Engineer: The target is the immunity protein Imm1 from Pseudonocardiaceae, possibly just one domain of it, and the binder is a nanobody.

Target sequence: MVALRAWYDPDNDDEPIIVGTTADVDTFLDRLQADRAAMQVPPLMQLSRRDAEGWAVLHIGVNTDRGVLAHTDATGSFVTTNGTATDQPLTYDYMGHVREVPGNAEVPLDDVRRAVHEFVITNGARPTSVEWQPDEV

Starting nanobody: DVQLQASGGGSVQAGGSLRLSCVASQNIPPSFPIGWYRQVPGSQRERVALIFGDNTALAGSVEGRFTISRDNAKNSIYLQMNNLKPEDSAVYYCRADSFSGYWGQGTQVTVSS

Folding the sequences together gives this model.
């Protein structure tokens, strides 16, 4: 049984929304995509697994026809890459907080959706349908 | 923005213990992972420990020796370091959001043999 925790709305930050299906997560992704038009900085949400078997955190940014993923678990942290040289960092907005990502982290939105579905189906594994680079500090 | 400040570093002999503190400038949302990182000069920062809600993770090199904990009443995250080794010498940082870029000054830990 998949029961992931979703956080997005800064005005409703006291309890997560439970996501169990790819349809549930698509509702959130559609909302981020719709909200983008009214935001100066693209929105980002969090989807997380937390149970007795382990944990993982996926941050999901949506920027019109592109987006970004960041995956963290006990073994490491990774962010998507489109394979090009690193540019100036990009900025996303997670619940009112600034998030920077590498300039080459954005991938096509269809790839973001597919990878997020994989994260839901696998209950938190790092998706294999996109390319990753280490989240270097 | 939430800012985190690390403290509690110092010099100890190998086998000793230290407890690092990380104090947030305001309440940290439950959705934010908080991590301890360390850096020796000339190297990239290494994640040592992470806490996310009730879940914790430790780097293999410190597992069994270090413990991360949270005290929500004090808006604080702690790193208990036991059985310290010279290779644990580094500047230690805490960070609420790996994407934010805010690192602060860190706190120096020096372990002599």
């Amino acid at each position: 049984m998949v029961a992931l925790r979703a956080w997005y709305d800064p005005d409703n930050d006291d309890e997560p929304i439970i996501v169990g299906t790819t349809a549930d997560v698509d509702t959130f992704l559609d909302r981020l995509q719709a909200d983008r038009a009214a935001m100066q900085v693209p929105p980002l949400m969090q989807l997380s697994r937390r149970d007795a078997e382990g944990w993982a955190v996926l941050h999901i940014g949506v920027n019109t026809d592109r987006g970004v993923l960041a995956h963290t678990d006990a073994t490491g942290s990774f962010v998507t890459t489109n394979g090009t040289a690193t540019d100036q960092p990009l900025t996303y907005d997670y619940m009112g907080h600034v998030r920077e990502v590498p300039g080459n982290a954005e991938v096509p939105l269809d790839d973001v959706r597919r990878a997020v579905h994989e994260f839901v189906i696998t209950n938190g594994a790092r998706p294999t349908s996109v390319e990753w680079q280490p989240d270097e500090v | 923005d939430v800012q985190l400040q690390a403290s509690g570093g110092g010099s100890v002999q190998a086998g000793g213990s230290l407890r690092l503190s990380c104090v947030a400038s305001q309440n940290i949302p439950p959705s934010f992972p908080i991590g301890w990182y360390r850096q020796v000069p000339g190297s990239q920062r290494e994640r040592v420990a992470l806490i996310f809600g009730d879940n914790t993770a430790l780097a293999g090199s410190v597992e069994g020796r270090f413990t991360i904990s949270r005290d929500n009443a004090k808006n604080s995250i702690y790193l208990q370091m036991n059985n310290l080794k010279p290779e644990d010498s580094a500047v230690y940082y805490c960070r609420a959001d790996s994407f934010s870029g805010y690192w602060g000054q860190g706190t120096q830990v020096t372990v002599s043999s």

What is the site like?

Analyst: It lies mostly on strands, where the target offers aromatic W7, W55, Y94 and H97 among charged R5, R50 and R99. Its loops add D13, M95, D135 and V137. Numbering is sequential along each chain, not an antibody scheme. All structures and changes in binding here are computational predictions, not measurements.

Engineer: What does F32Y, in the binder's CDR1, do?

Analyst: The modelled interface deteriorates. F32 rests against the target's Y94 and H97, while the tyrosine variant has no reliable placement. The added hydroxyl may be hard to accommodate between those rings.

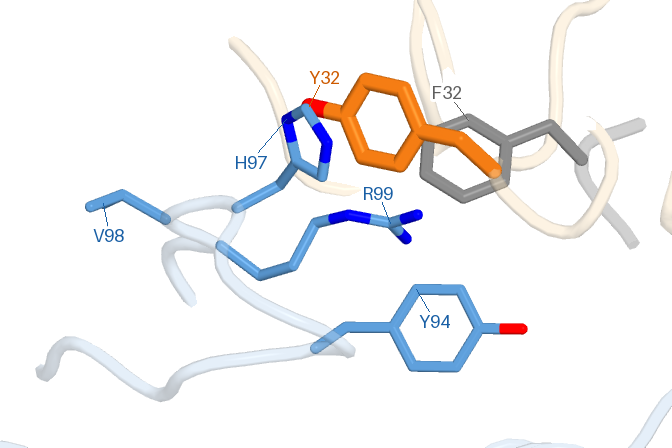
F32Y with target Y94, H97, V98 and R99, showing the old side chain in gray, the new in orange and the target's residues in blue. These views use one predicted model apiece and draw its polar contacts as dashes; the description keeps to bonds found in a majority of the models.

Engineer: And the same substitution in CDR3, F99Y?

Analyst: Here the modelled interface deteriorates sharply. The binder's F99 lies against the target's R99. With tyrosine the prediction settles on no dependable arrangement, so the contacts cannot say why.

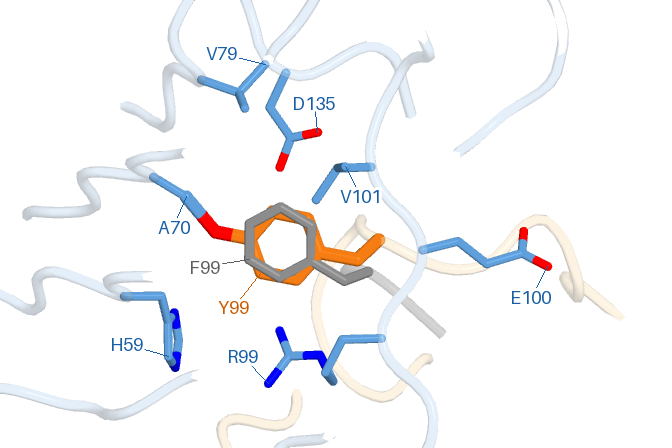
F99Y with target H59, A70, R99 and V101.

Engineer: What about S31F in CDR1?

Analyst: The modelled interface improves, making this the running best. Serine touches the target's W7 and hydrogen-bonds to its Y94. Phenylalanine gives up that bond, keeps W7 and a backbone hydrogen bond to target Q46, and also reaches target D13 and M95. The broader packing probably outweighs the lost polar contact.

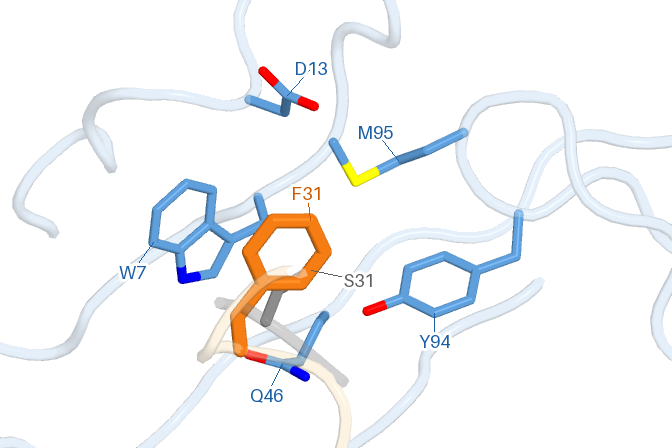
S31F with target W7, D13, Q46, Y94 and M95.

Engineer: With F31 in place, how does N55I+D97N+S98T, spanning CDR2 and CDR3, fare?

Analyst: It makes the modelled interface deteriorate greatly. I55 adds target R50 to its contact with W55, but neutral N97 loses the salt bridge to target R99. T98 trades a hydrogen bond to target T72 for packing on Y94, and the binder's framework R47 lets go of target G76 and S77. Lost polar contacts are a plausible cause, though no single change is isolated.

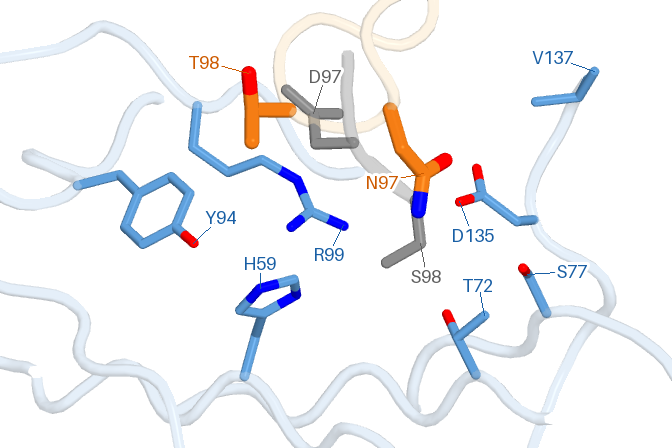
D97N and S98T with target H59, T72, S77, Y94 and R99.

Engineer: What happens with F52P+N55D+F99D, in the same loops?

Analyst: The modelled interface deteriorates severely, and the binder's position becomes uncertain. In the running best, F52 covers target S48, W55 and V57, N55 touches target W55, and F99 now nestles among target L44, H59, A70 and V101. Removing both rings and putting a charge in that largely nonpolar patch could each be costly.

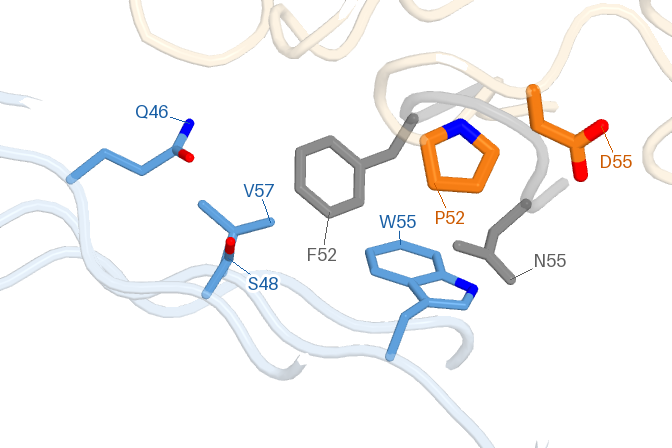
F52P and N55D with target Q46, S48, W55 and V57, the variant laid onto the earlier design's pose.

Engineer: And F31V+L50Y+N55D, across CDR1 and CDR2?

Analyst: The modelled interface deteriorates, and the binder shifts. V31 keeps the ring's packing partners, but its backbone bonds to target Y94 instead of Q46. Y50 meets target V57 rather than W55, and D55 forms a salt bridge with target R5. The binder's R47 loses target D73 and G76, so the new charge pair may not repay the displacement.

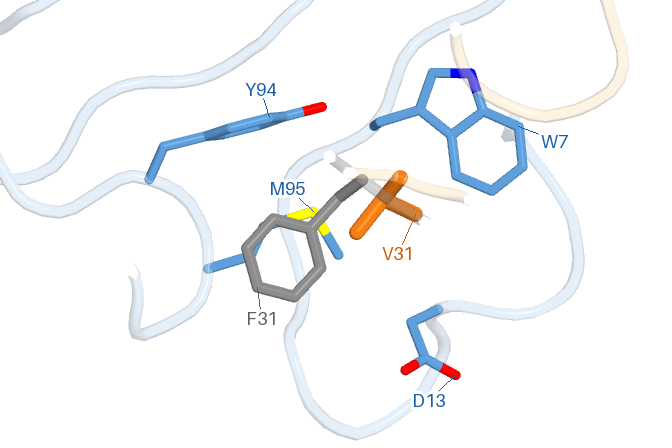
F31V with target W7, D13, Y94 and M95, the old binder laid onto the new pose.

Engineer: What of F31T+F52G+N55D?

Analyst: With these, the modelled interface deteriorates. T31 retains target W7 and a hydrogen bond to Q46 but misses D13 and M95. G52 only grazes target W55, vacating the surface phenylalanine covers. D55 adds a backbone hydrogen bond to that tryptophan, apparently too little to offset the lost packing.

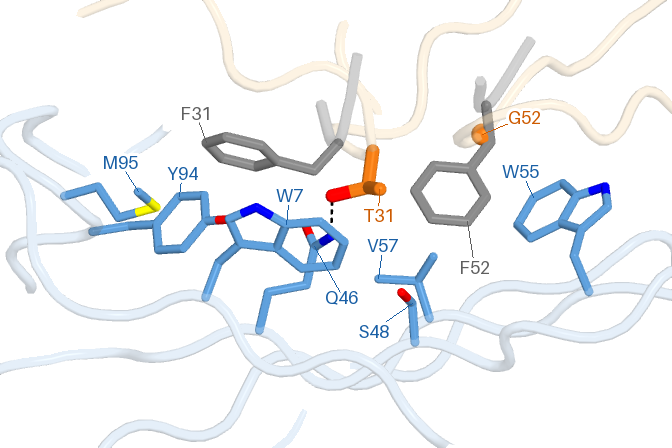
F31T and F52G with target W7, Q46, S48, W55, V57 and M95.

Engineer: How does G53Y, in CDR2, turn out?

Analyst: The modelled interface improves greatly, and this becomes the running best. Glycine has no lasting contact, whereas tyrosine lies against the target's R50. An aromatic face suits arginine's flat, charged end, which may explain the gain. The binder's F52 leaves target S48, while its L50 picks up target T72 and its framework Q44 packs against target E136.

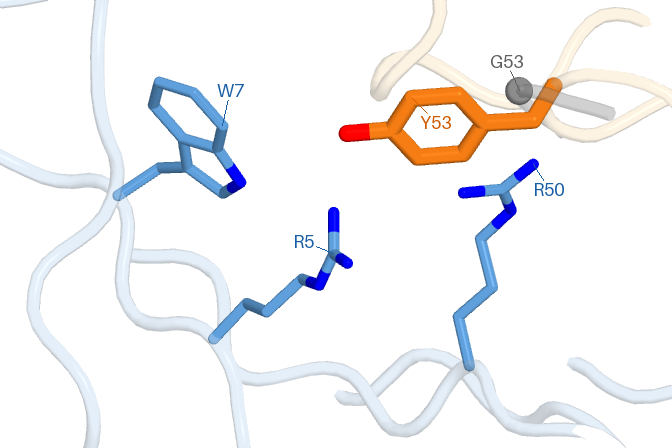
G53Y with target R5, W7 and R50.

Engineer: Carrying F31 and Y53, what does F32L do in CDR1?

Analyst: It causes the modelled interface to deteriorate. Phenylalanine sits against the target's Y94, which leucine only brushes. New hydrogen bonds, from binder N55 to target R50 and binder D97 to target S77, do not rescue it. Given the tyrosine result, this position seems to prefer a flat ring without a hydroxyl.

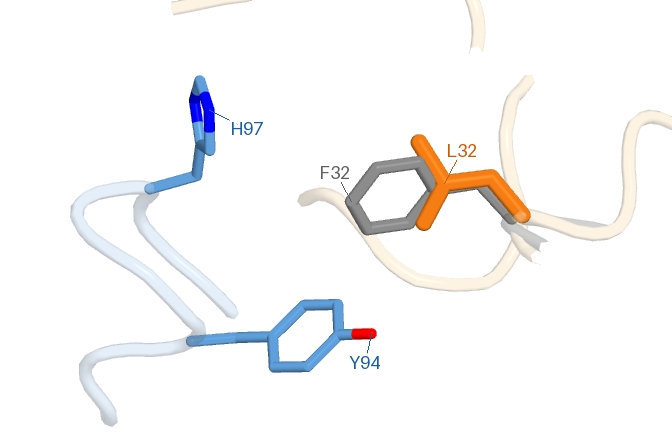
F32L with target Y94 and H97.

Engineer: And Y53L in CDR2?

Analyst: The modelled interface deteriorates markedly. Leucine still touches the target's R50, although the binder's F52 loses that arginine and its L50 loses target T72. Contact alone seems insufficient: tyrosine's ring or hydroxyl probably supplies something an aliphatic side chain cannot.

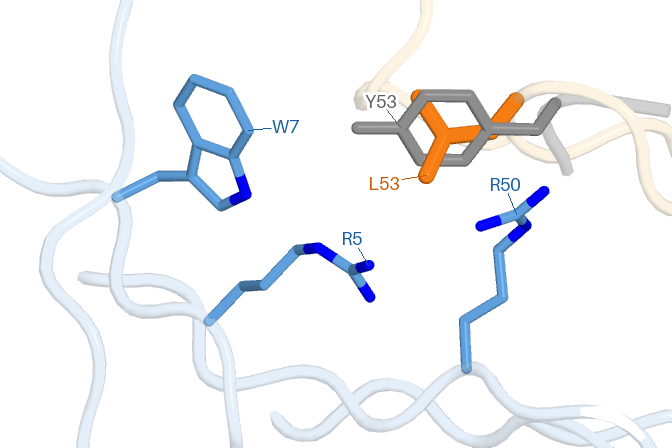
Y53L with target R5, W7 and R50.

Engineer: What comes of P33D+L50Y+Y53I, in CDR1 and CDR2?

Analyst: The modelled interface deteriorates by a wide margin. P33 packs against target V57, but aspartate merely skims target H59. Y50 keeps leucine's partners, target W55 and T72, while I53 leaves target R50 and hardly reaches R5. That fits a preference for tyrosine at 53, though the other changes may contribute.

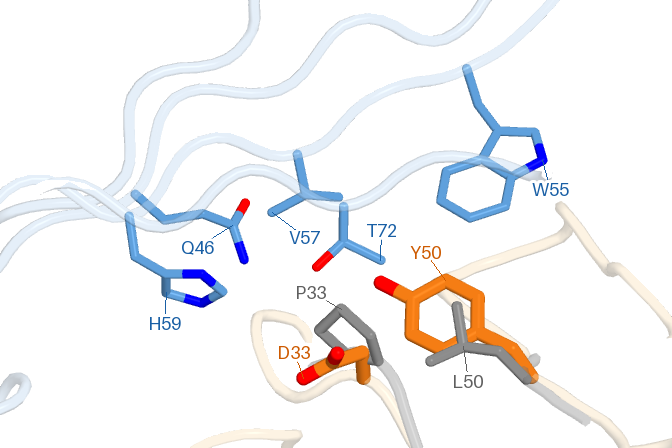
L50Y and P33D with target Q46, W55, V57, H59 and T72.

Engineer: What about L50Y+D54G+G101E, in CDR2 and CDR3?

Analyst: The modelled interface deteriorates heavily, with the binder docked differently. G54 gives up aspartate's salt bridge to target R50. Y50 moves from target W55 and T72 to H97 and the backbone of V98, and E101 pairs with target R5, where glycine had almost no contact. Moving a negative charge between loops may encourage this rearrangement.

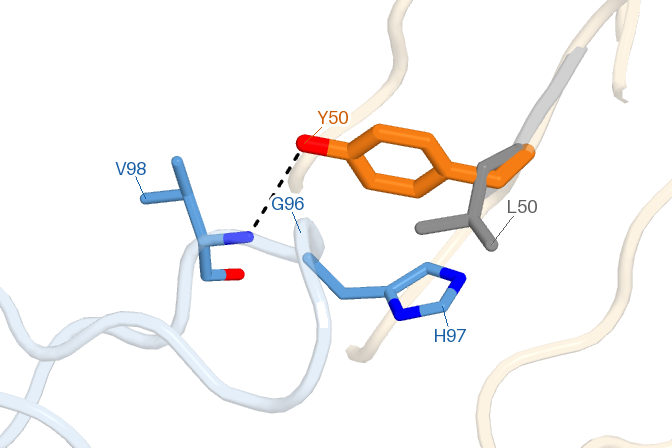
L50Y with target G96, H97 and V98, the old binder laid onto the new pose.

Engineer: And F31S+F52N+S98P, one in each CDR?

Analyst: Together they make the modelled interface deteriorate steeply. S31 regains its hydrogen bond to target Y94 but loses D13 and M95. N52 abandons target R50 and W55 and scarcely meets V57. P98 touches target H59 without serine's hydrogen bond. The missing rings are likely contributors, though their shares are unknown.

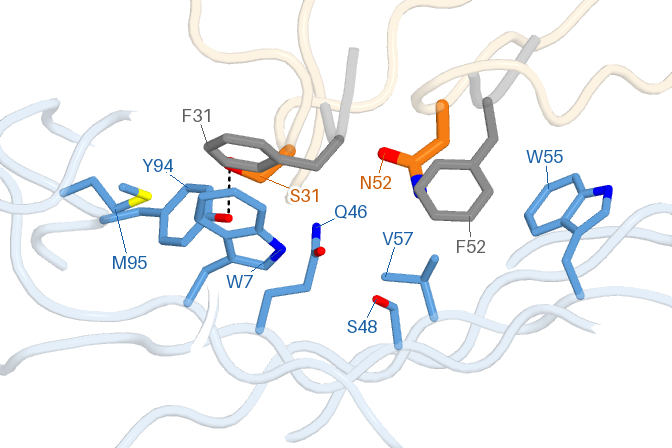
F31S and F52N with target W7, Q46, S48, W55, V57, Y94 and M95.

Engineer: How does R95Y+F99W+G101R, all in CDR3, compare?

Analyst: The modelled interface improves, so all three enter the running best. Y95 surrenders the salt bridge to target D135, but R101 takes it over and packs against target V137, despite approaching the like charge of target R99. W99 rests on target H97, as F99 does by this stage. The binder's framework Y37 also gains V137. Relocating the arginine may help, but the credit belongs to the set.

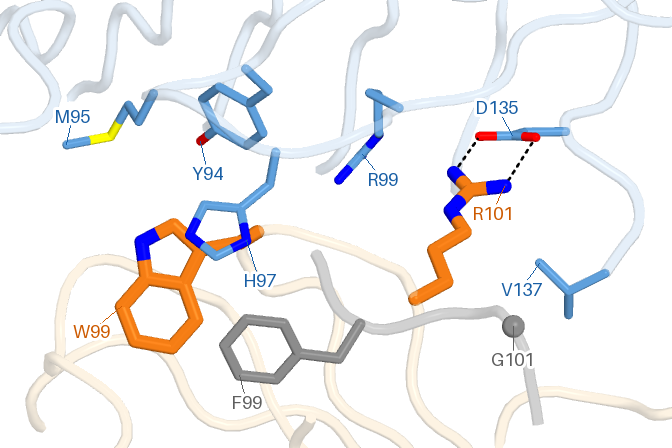
F99W and G101R with target H97, R99, D135 and V137, the old binder laid onto the new pose.

Engineer: On that design, what does F31S do alone?

Analyst: The modelled interface deteriorates substantially. Serine keeps target W7 and the backbone bond to Q46 but cannot reach D13 or M95. This isolates the CDR1 ring's contribution and suggests it still matters with the other loops altered.

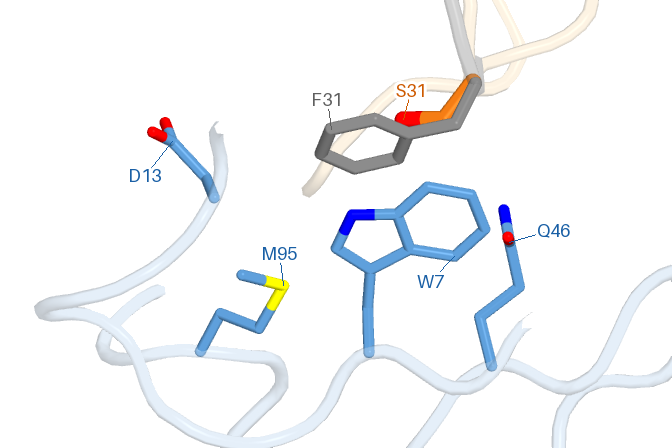
F31S with target W7, D13, Q46 and M95.

Engineer: What about L50Y+S98N+S100Y, in CDR2 and CDR3?

Analyst: A large deterioration of the modelled interface follows. Y50 sits more fully on target W55 and T72 than leucine now does, and N98 preserves a backbone bond to target R99. However, Y100 replaces serine's hydrogen bond to the target's V98 backbone with packing. The binder's F52 also loses target R50, and its Y53 loses a hydrogen bond to target R5. Added bulk may disturb those contacts.

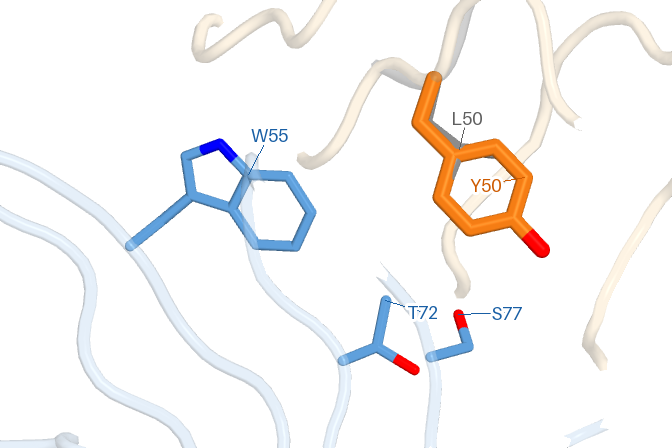
L50Y with target W55, T72 and S77.

Engineer: And F31Q in CDR1?

Analyst: The modelled interface deteriorates. Like serine, glutamine holds target W7 and the backbone bond to Q46 while missing D13 and M95. A longer polar side chain apparently cannot replace the ring's broad surface.

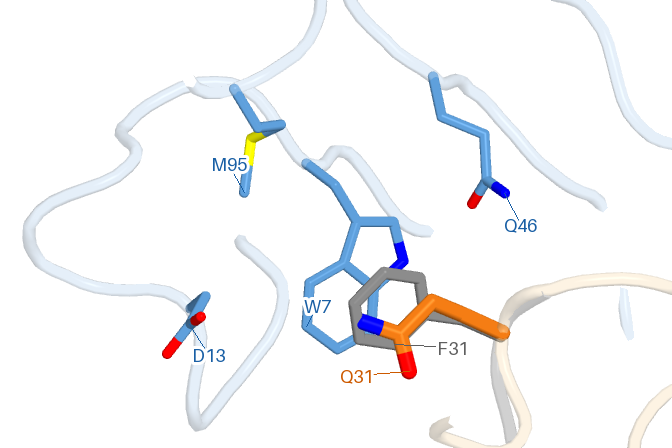
F31Q with target W7, D13, Q46 and M95.

Engineer: Which design is best overall?

Analyst: It is S31F+G53Y+R95Y+F99W+G101R. Its modelled interface improves greatly on the start and is predicted with confidence.

Final sequence: DVQLQASGGGSVQAGGSLRLSCVASQNIPPFFPIGWYRQVPGSQRERVALIFYDNTALAGSVEGRFTISRDNAKNSIYLQMNNLKPEDSAVYYCYADSWSRYWGQGTQVTVSS

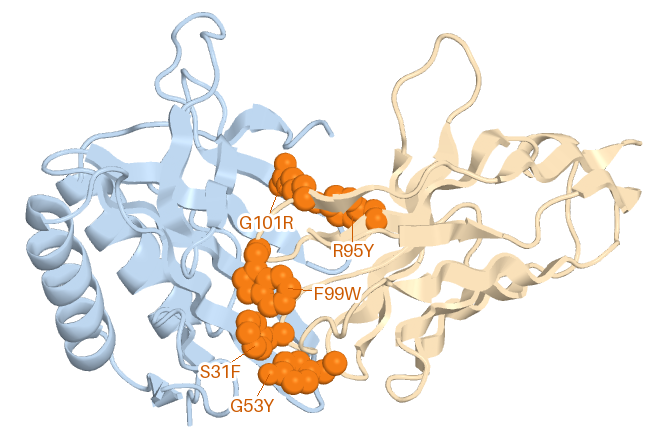
The final complex, with the target pale blue, the binder pale orange and side chains that differ from the start as orange spheres.

Engineer: What does this target want from a binder?

Analyst: The predictions favor aromatic side chains, most clearly binder F31 against target W7, D13 and M95, F32 against target Y94, and Y53 against target R50. Binder F52 covers target W55 and V57, though its support comes only from combined changes.

Around those rings, the favored design pairs binder D54 with target R50, D97 with target R99, and R101 with target D135. Binder W99 meets target H97, S100 bonds to the target's V98 backbone, and framework R47, Y37 and W103 add contacts.

The predictions disfavor smaller or polar residues at binder position 31, leucine at 32 or 53, and tyrosine at 32 or 99. Every combination containing L50Y or N55D also fares worse, though neither is tested alone, and a new salt bridge is no assurance of a gain when the binder moves to make it.